Researcher: A histidine, the first of three in a row along a strand, sits at the heart of this site on a NUDIX domain-containing protein from the Patescibacteria group. The binder is a helical minibinder of 64 residues.

Target: MKKCSAVMVFNSSGELAFQMRSATDDRYPSRWDFAAGGHMDEGETTEEGAEREMKEELGIESPLEFVMHHHHPGGSDPDDEPDDLAIFKTIYDGPFNPDPKEVAEVRFFSIDEIKEMMRTNPKAFHPEVVYFFKYHGTKF

Starting binder: MMTADEFQNKIFDILKEKGLEDLYKAVSYFYYKNEKIVKKLTKEEWIKMLKENFKEEEELQKIV

Modeller: That histidine is the target's H69, which meets the binder's first two helices. All structures and changes in binding here are computed, not measured. Each mutant is compared with the reference, the best design up to that point.

Researcher: True or false: with D22V and Y32Q, the binder holds the target less well.

Modeller: True, predicted binding falls, so the starting design stays. On helix 2, Y32 hydrogen-bonds to target E47 and lies against F66 and F88. Glutamine keeps F66 and bonds to T46 and H69, but gives up E47 and F88. Binder position 22 makes no lasting contact either way, so the lost ring is the likelier cause, though it isn't tested alone.

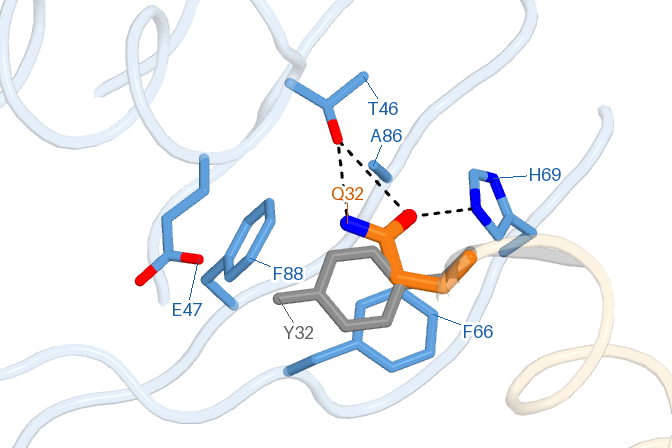
Y32Q near target E47, F66 and F88, with the old side chain gray, the new one orange and target residues blue. In every panel, a dashed line is a polar contact in that particular model; the text counts only contacts that most of the models share.

Researcher: Would N9K with D13A tighten or loosen the grip?

Modeller: Loosen it greatly, by prediction. On helix 1, N9 hydrogen-bonds to target H69 and touches H71, while D13 bonds to H71. Alanine cannot make that side-chain bond, but the mutant has no reliable placement, so the blame can't be divided.

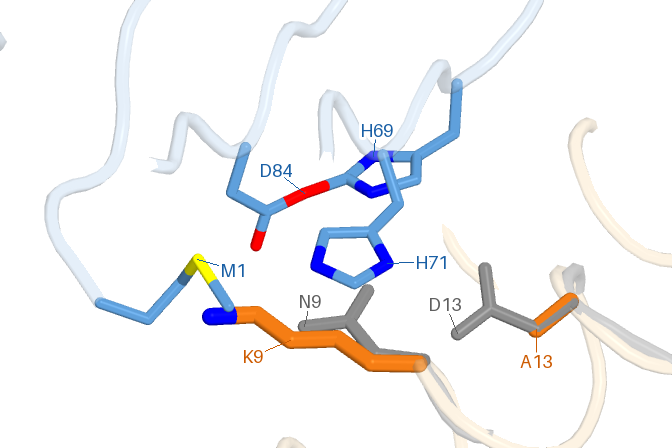
N9K and D13A overlaid on the reference pose, near target H69 and H71.

Researcher: Suppose someone swaps in E21Q, Y24R and Y32L. Is that an upgrade?

Modeller: No, a large predicted downgrade. In the reference, E21 touches target K139, Y24 bonds to the H69 backbone and rests on H136, and Y32 covers F66 and F88. No convincing complex emerges for the mutant, perhaps because helix 2 loses two rings at once.

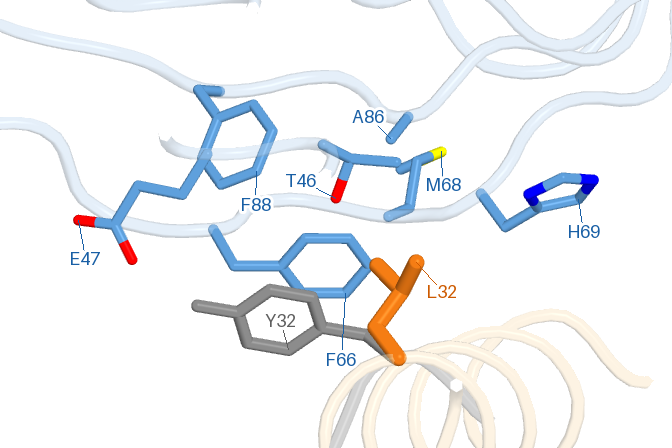
Y32L overlaid on the reference pose, near target E47, F66 and F88.

Researcher: Does K36N compromise binding?

Modeller: No, it's a predicted improvement and becomes the reference. Either side chain, on helix 2, only grazes target T45. Elsewhere, binder S28 gains contact with target F66 and binder D13 loses its bond to H71. These contacts don't explain the gain.

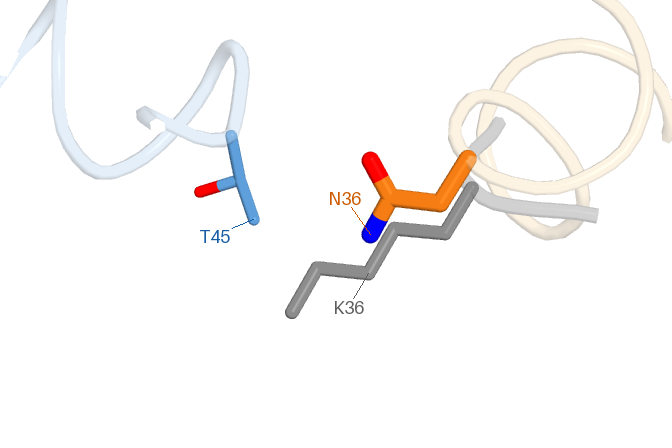
K36N beside target T45.

Researcher: If we introduce Y29E, should we expect improvement?

Modeller: No, expect a steep decline. Y29, on helix 2, leans on target F66, and with glutamate the binder can't be placed with confidence. A carboxylate is presumably a poor partner for that nonpolar ring.

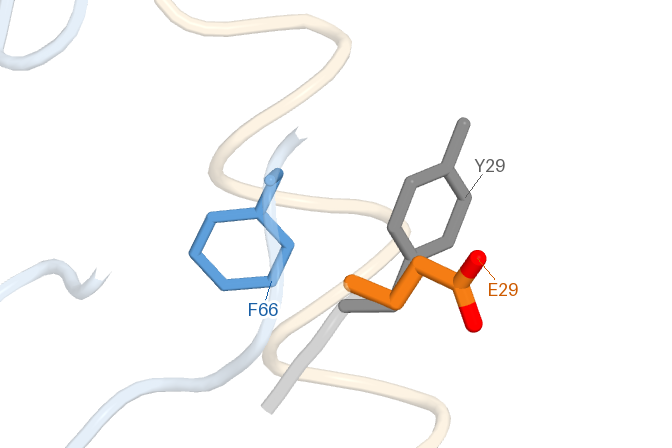
Y29E beside target F66.

Researcher: True or false: with N9L and L60I, binding falls short of the reference.

Modeller: False; predicted binding improves, and both mutations carry forward. In the reference, N9 touches target H71 and hydrogen-bonds to D84. Leucine trades the bond for packing against M1, H71 and D84, suggesting that nonpolar bulk suits this spot. Position 60, on helix 4, has no persistent target contact before or after, but this pair alone can't assign the credit.

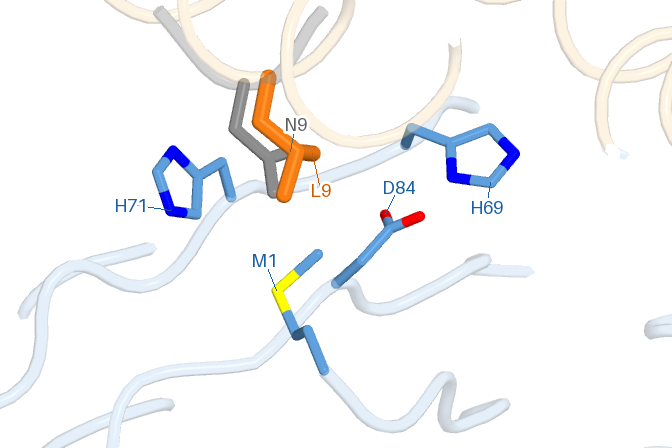
N9L among target M1, H71 and D84.

Researcher: Would K16R tighten or loosen the hold?

Modeller: Tighten it, in the prediction, so R16 joins the reference. From helix 1, both lysine and arginine bond to the backbone of target H71 and lie against Y135. The contacts don't distinguish them, though arginine's flat guanidinium group may sit better on the ring.

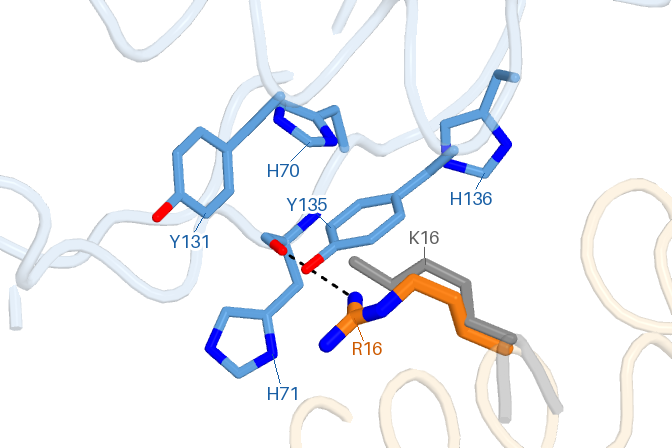
K16R near target H71 and Y135.

Researcher: Suppose R16W, E21L and D22Y go in together. An upgrade?

Modeller: No, a severe computed downgrade, with no trustworthy bound arrangement. The mutations remove the arginine that meets target H71 and Y135, and the glutamate that now bonds to target H136. Binder D22 has no regular partner. Lost bonds or added bulk could each be responsible.

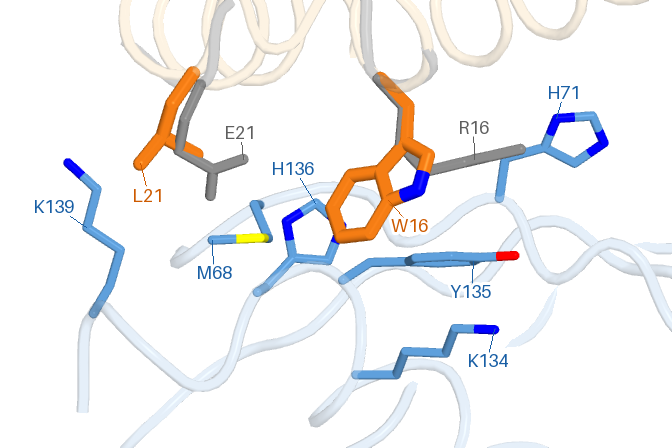
R16W and E21L overlaid on the reference pose, near target H71, Y135 and H136.

Researcher: Does L9N compromise binding relative to the reference?

Modeller: Yes, modelled binding weakens, so L9 stays. Asparagine hydrogen-bonds to target H71 and D84 but loses leucine's packing against M1 and D84. Binder D13 also loses its bond to H71, and Y24 its packing on H69. Since I60 remains, this isolates leucine's advantage, which probably lies in packing.

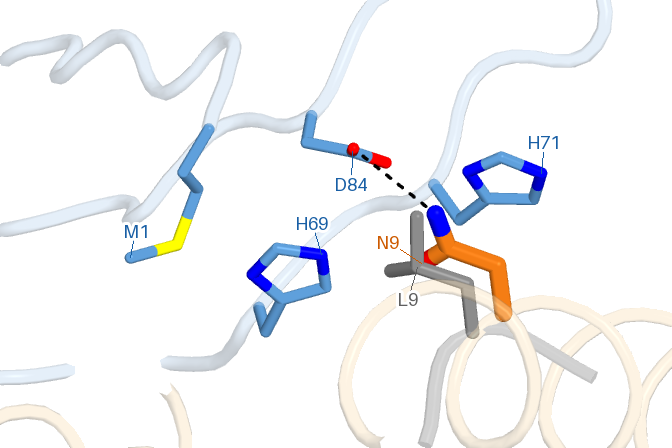
L9N among target M1, H71 and D84.

Researcher: If we introduce E35G, should the binder improve?

Modeller: No, expect a sharp decline. E35, on helix 2, nestles against target T45 and T46 and bonds to both the backbone and side chain of T46. The mutant finds no dependable pose. Glycine offers no side chain for those contacts and may also loosen the helix.

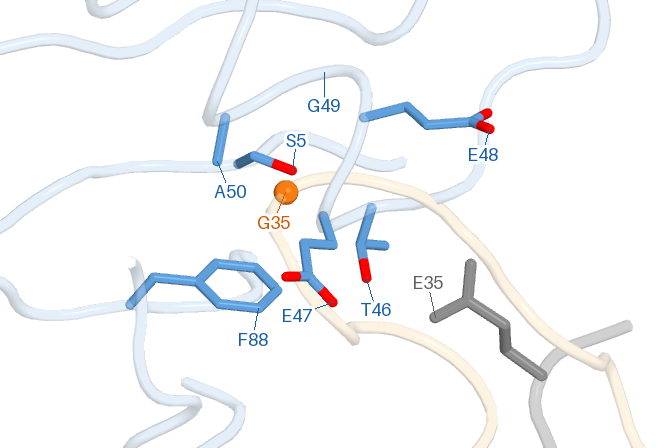
E35G overlaid on the reference pose, near target T46 and E47.

Researcher: True or false: with R16N, the binder no longer matches the reference.

Modeller: True, it is predicted to bind far less well. Arginine's bond to the target H71 backbone and its contact with Y135 give way to glancing contact with H71 and H136. Binder E21 loses its bond to H136 too. Asparagine is probably too short and polar to cover Y135.

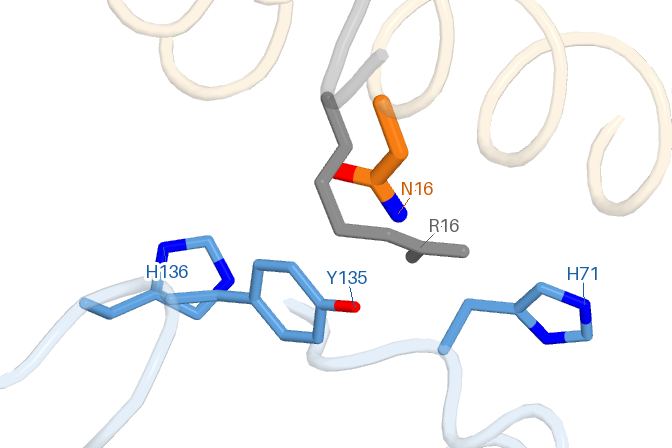
R16N near target H71, Y135 and H136.

Researcher: Would R16Y with E21V tighten or loosen the grip?

Modeller: Loosen it a great deal, as modelled. Tyrosine still meets target Y135 but lacks the bond to the H71 backbone, and valine loses glutamate's bond to H136. Touching Y135 apparently isn't sufficient, though either mutation could carry the cost.

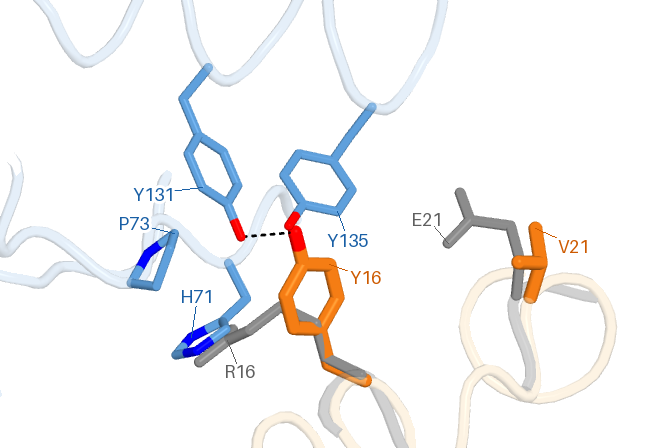
R16Y and E21V near target H71 and Y135, with the old binder overlaid on the new pose.

Researcher: Suppose someone swaps in Y29K. Would that be an upgrade?

Modeller: No, a major predicted downgrade. Lysine only brushes target F66, where tyrosine rests against it, and the binder shifts. Despite some new contacts, binder L9 stops packing on target H71, D13 loses its bond there, and R16 leaves Y135. With both charges faring badly, the ring may help seat helix 2.

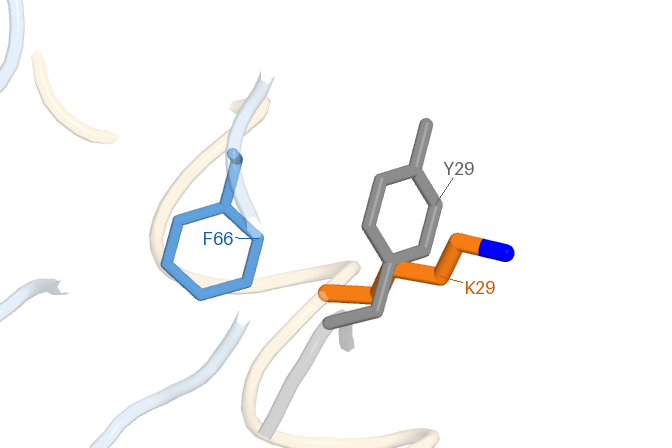
Y29K beside target F66.

Researcher: Does D5K compromise binding?

Modeller: Yes, predicted binding drops, and D5 stays. On helix 1, D5 forms a salt bridge with target K3. Lysine instead packs and pairs with target D84, and binder Y31 gains a bond to D84. The exchange may fall short because it brings positive charge toward K3.

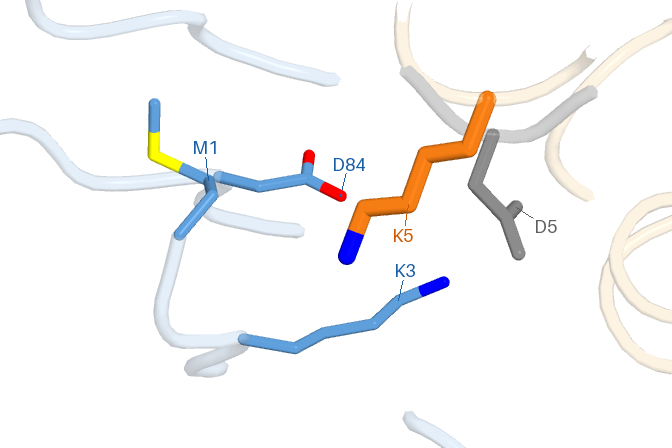
D5K near target M1, K3 and D84.

Researcher: If we introduce F12Y, D13Y and N36Q, should we expect a gain?

Modeller: No, expect a large loss. In the reference, F12 on helix 1 rests on target H69 and H71, D13 bonds to H71, and N36 skims T45. The tyrosines may crowd the histidines, but the mutant's placement is too uncertain to tell.

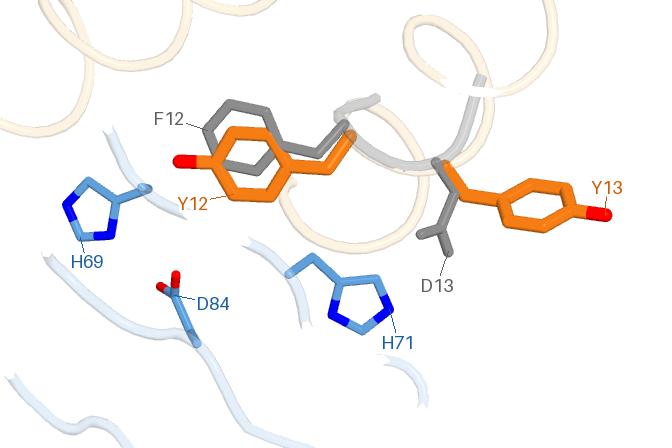
F12Y and D13Y near target H69, H71 and D84.

Researcher: True or false: K25Y with Y32R binds less well than the reference.

Modeller: True, much less well by prediction, and without a credible pose. On helix 2, K25 lies against target M68, while Y32 engages E47, F66 and F88. Arginine may fit poorly against the phenylalanines, though K25Y could also contribute.

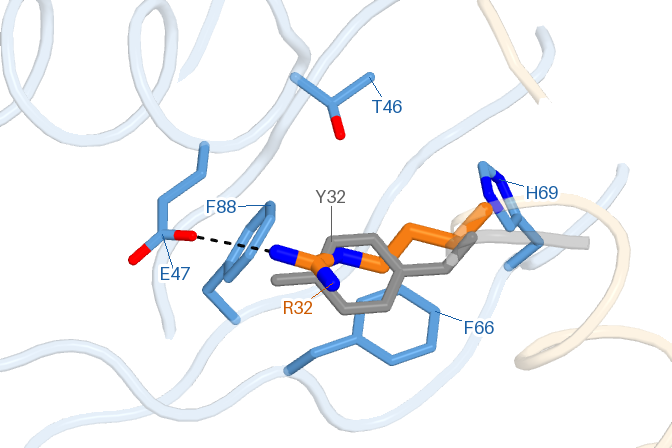
Y32R near target E47, F66 and F88.

Researcher: Would R16I, K25E and Y31R together tighten or loosen the hold?

Modeller: Tighten it, by prediction, and all three enter the reference. Isoleucine keeps target Y135 without the bond to the H71 backbone. Position 25 moves from target M68 to K139, whose charge complements glutamate. On helix 2, R31 keeps tyrosine's contact with target H69 and exchanges a hydrogen bond to K3 for a salt bridge with D84, despite K3's like charge nearby. Binder S28 gains bonds to H69, while E21 releases H136 and Y29 leaves F66. No single mutation can claim the gain.

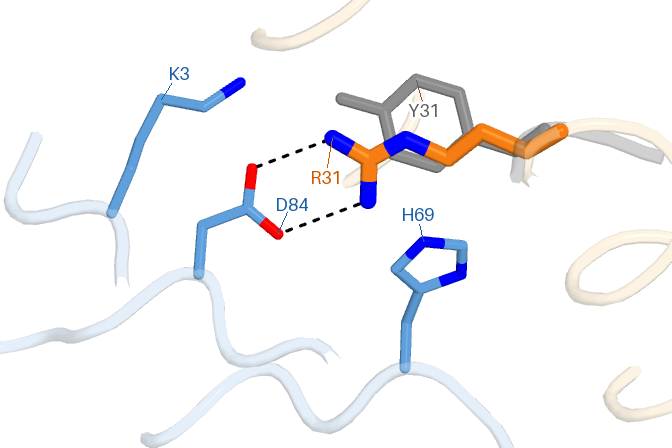
Y31R among target K3, H69 and D84.

Researcher: Suppose we swap in S28L, R31H and Y32D. Is that an upgrade?

Modeller: No, a large predicted downgrade, with no well-defined complex. Leucine lacks the hydroxyl that S28, on helix 2, offers target H69. Histidine is unlikely to keep the salt bridge with D84, and aspartate replaces the ring on F66 and F88 with a negative charge near E47. Any of these could matter.

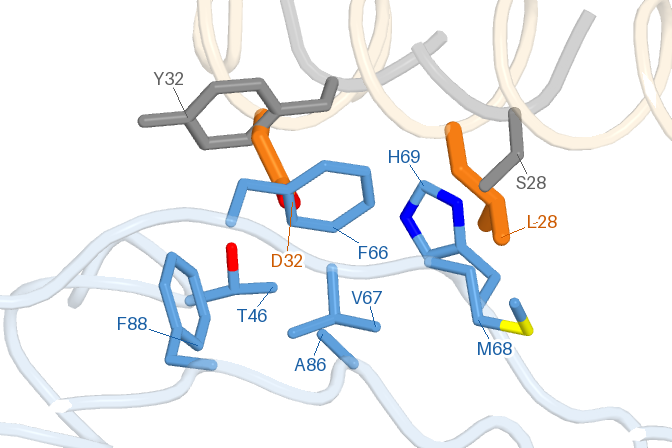
Y32D and S28L overlaid on the reference pose, near target F66, H69 and F88.

Researcher: Which design is best overall?

Modeller: The one carrying N9L, K16I, K25E, Y31R, K36N and L60I. It is predicted to bind far better than the start, with a confidently modelled interface.

Its sequence: MMTADEFQLKIFDILIEKGLEDLYEAVSYFRYKNENIVKKLTKEEWIKMLKENFKEEEEIQKIV

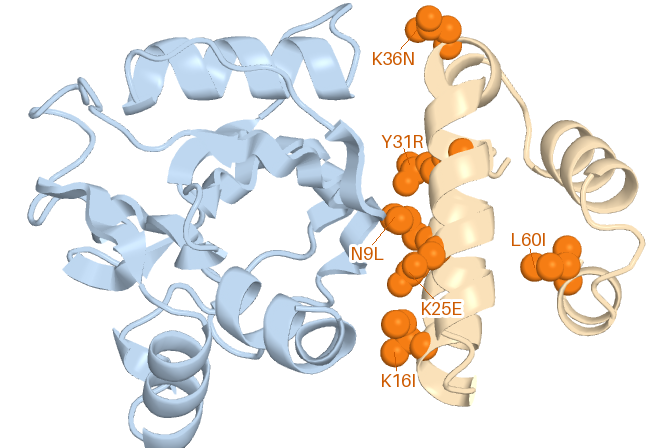
The whole final complex, with the target pale blue, the binder pale orange and side chains that differ from the start as orange spheres.

Researcher: What does this target want from a binder?

Modeller: The predictions favor two helices covering its histidine strand. On helix 1, that means acidic D5 opposite target K3, nonpolar L9 against M1, H71 and D84, aromatic F12 on H69, and D13 bonding to H71. Position 16 should reach target Y135: arginine beats lysine and asparagine, and isoleucine serves alongside E25 and R31.

On helix 2, they favor Y24 and a small, polar S28 bonding to target H69, Y32 spanning E47, F66 and F88, and E35 holding T46. Binder E25 and R31 offer opposite charges to target K139 and D84. The evidence for positions 12, 13, 24, 25, 28, 31 and 32 comes only from combined mutations, so those preferences are less certain.

The predictions argue against lysine at 5, asparagine at 9 or 16, glycine at 35, and either charge at 29, even though Y29 no longer rests on target F66 in the best design. Every mutant that replaces Y32 also fares worse.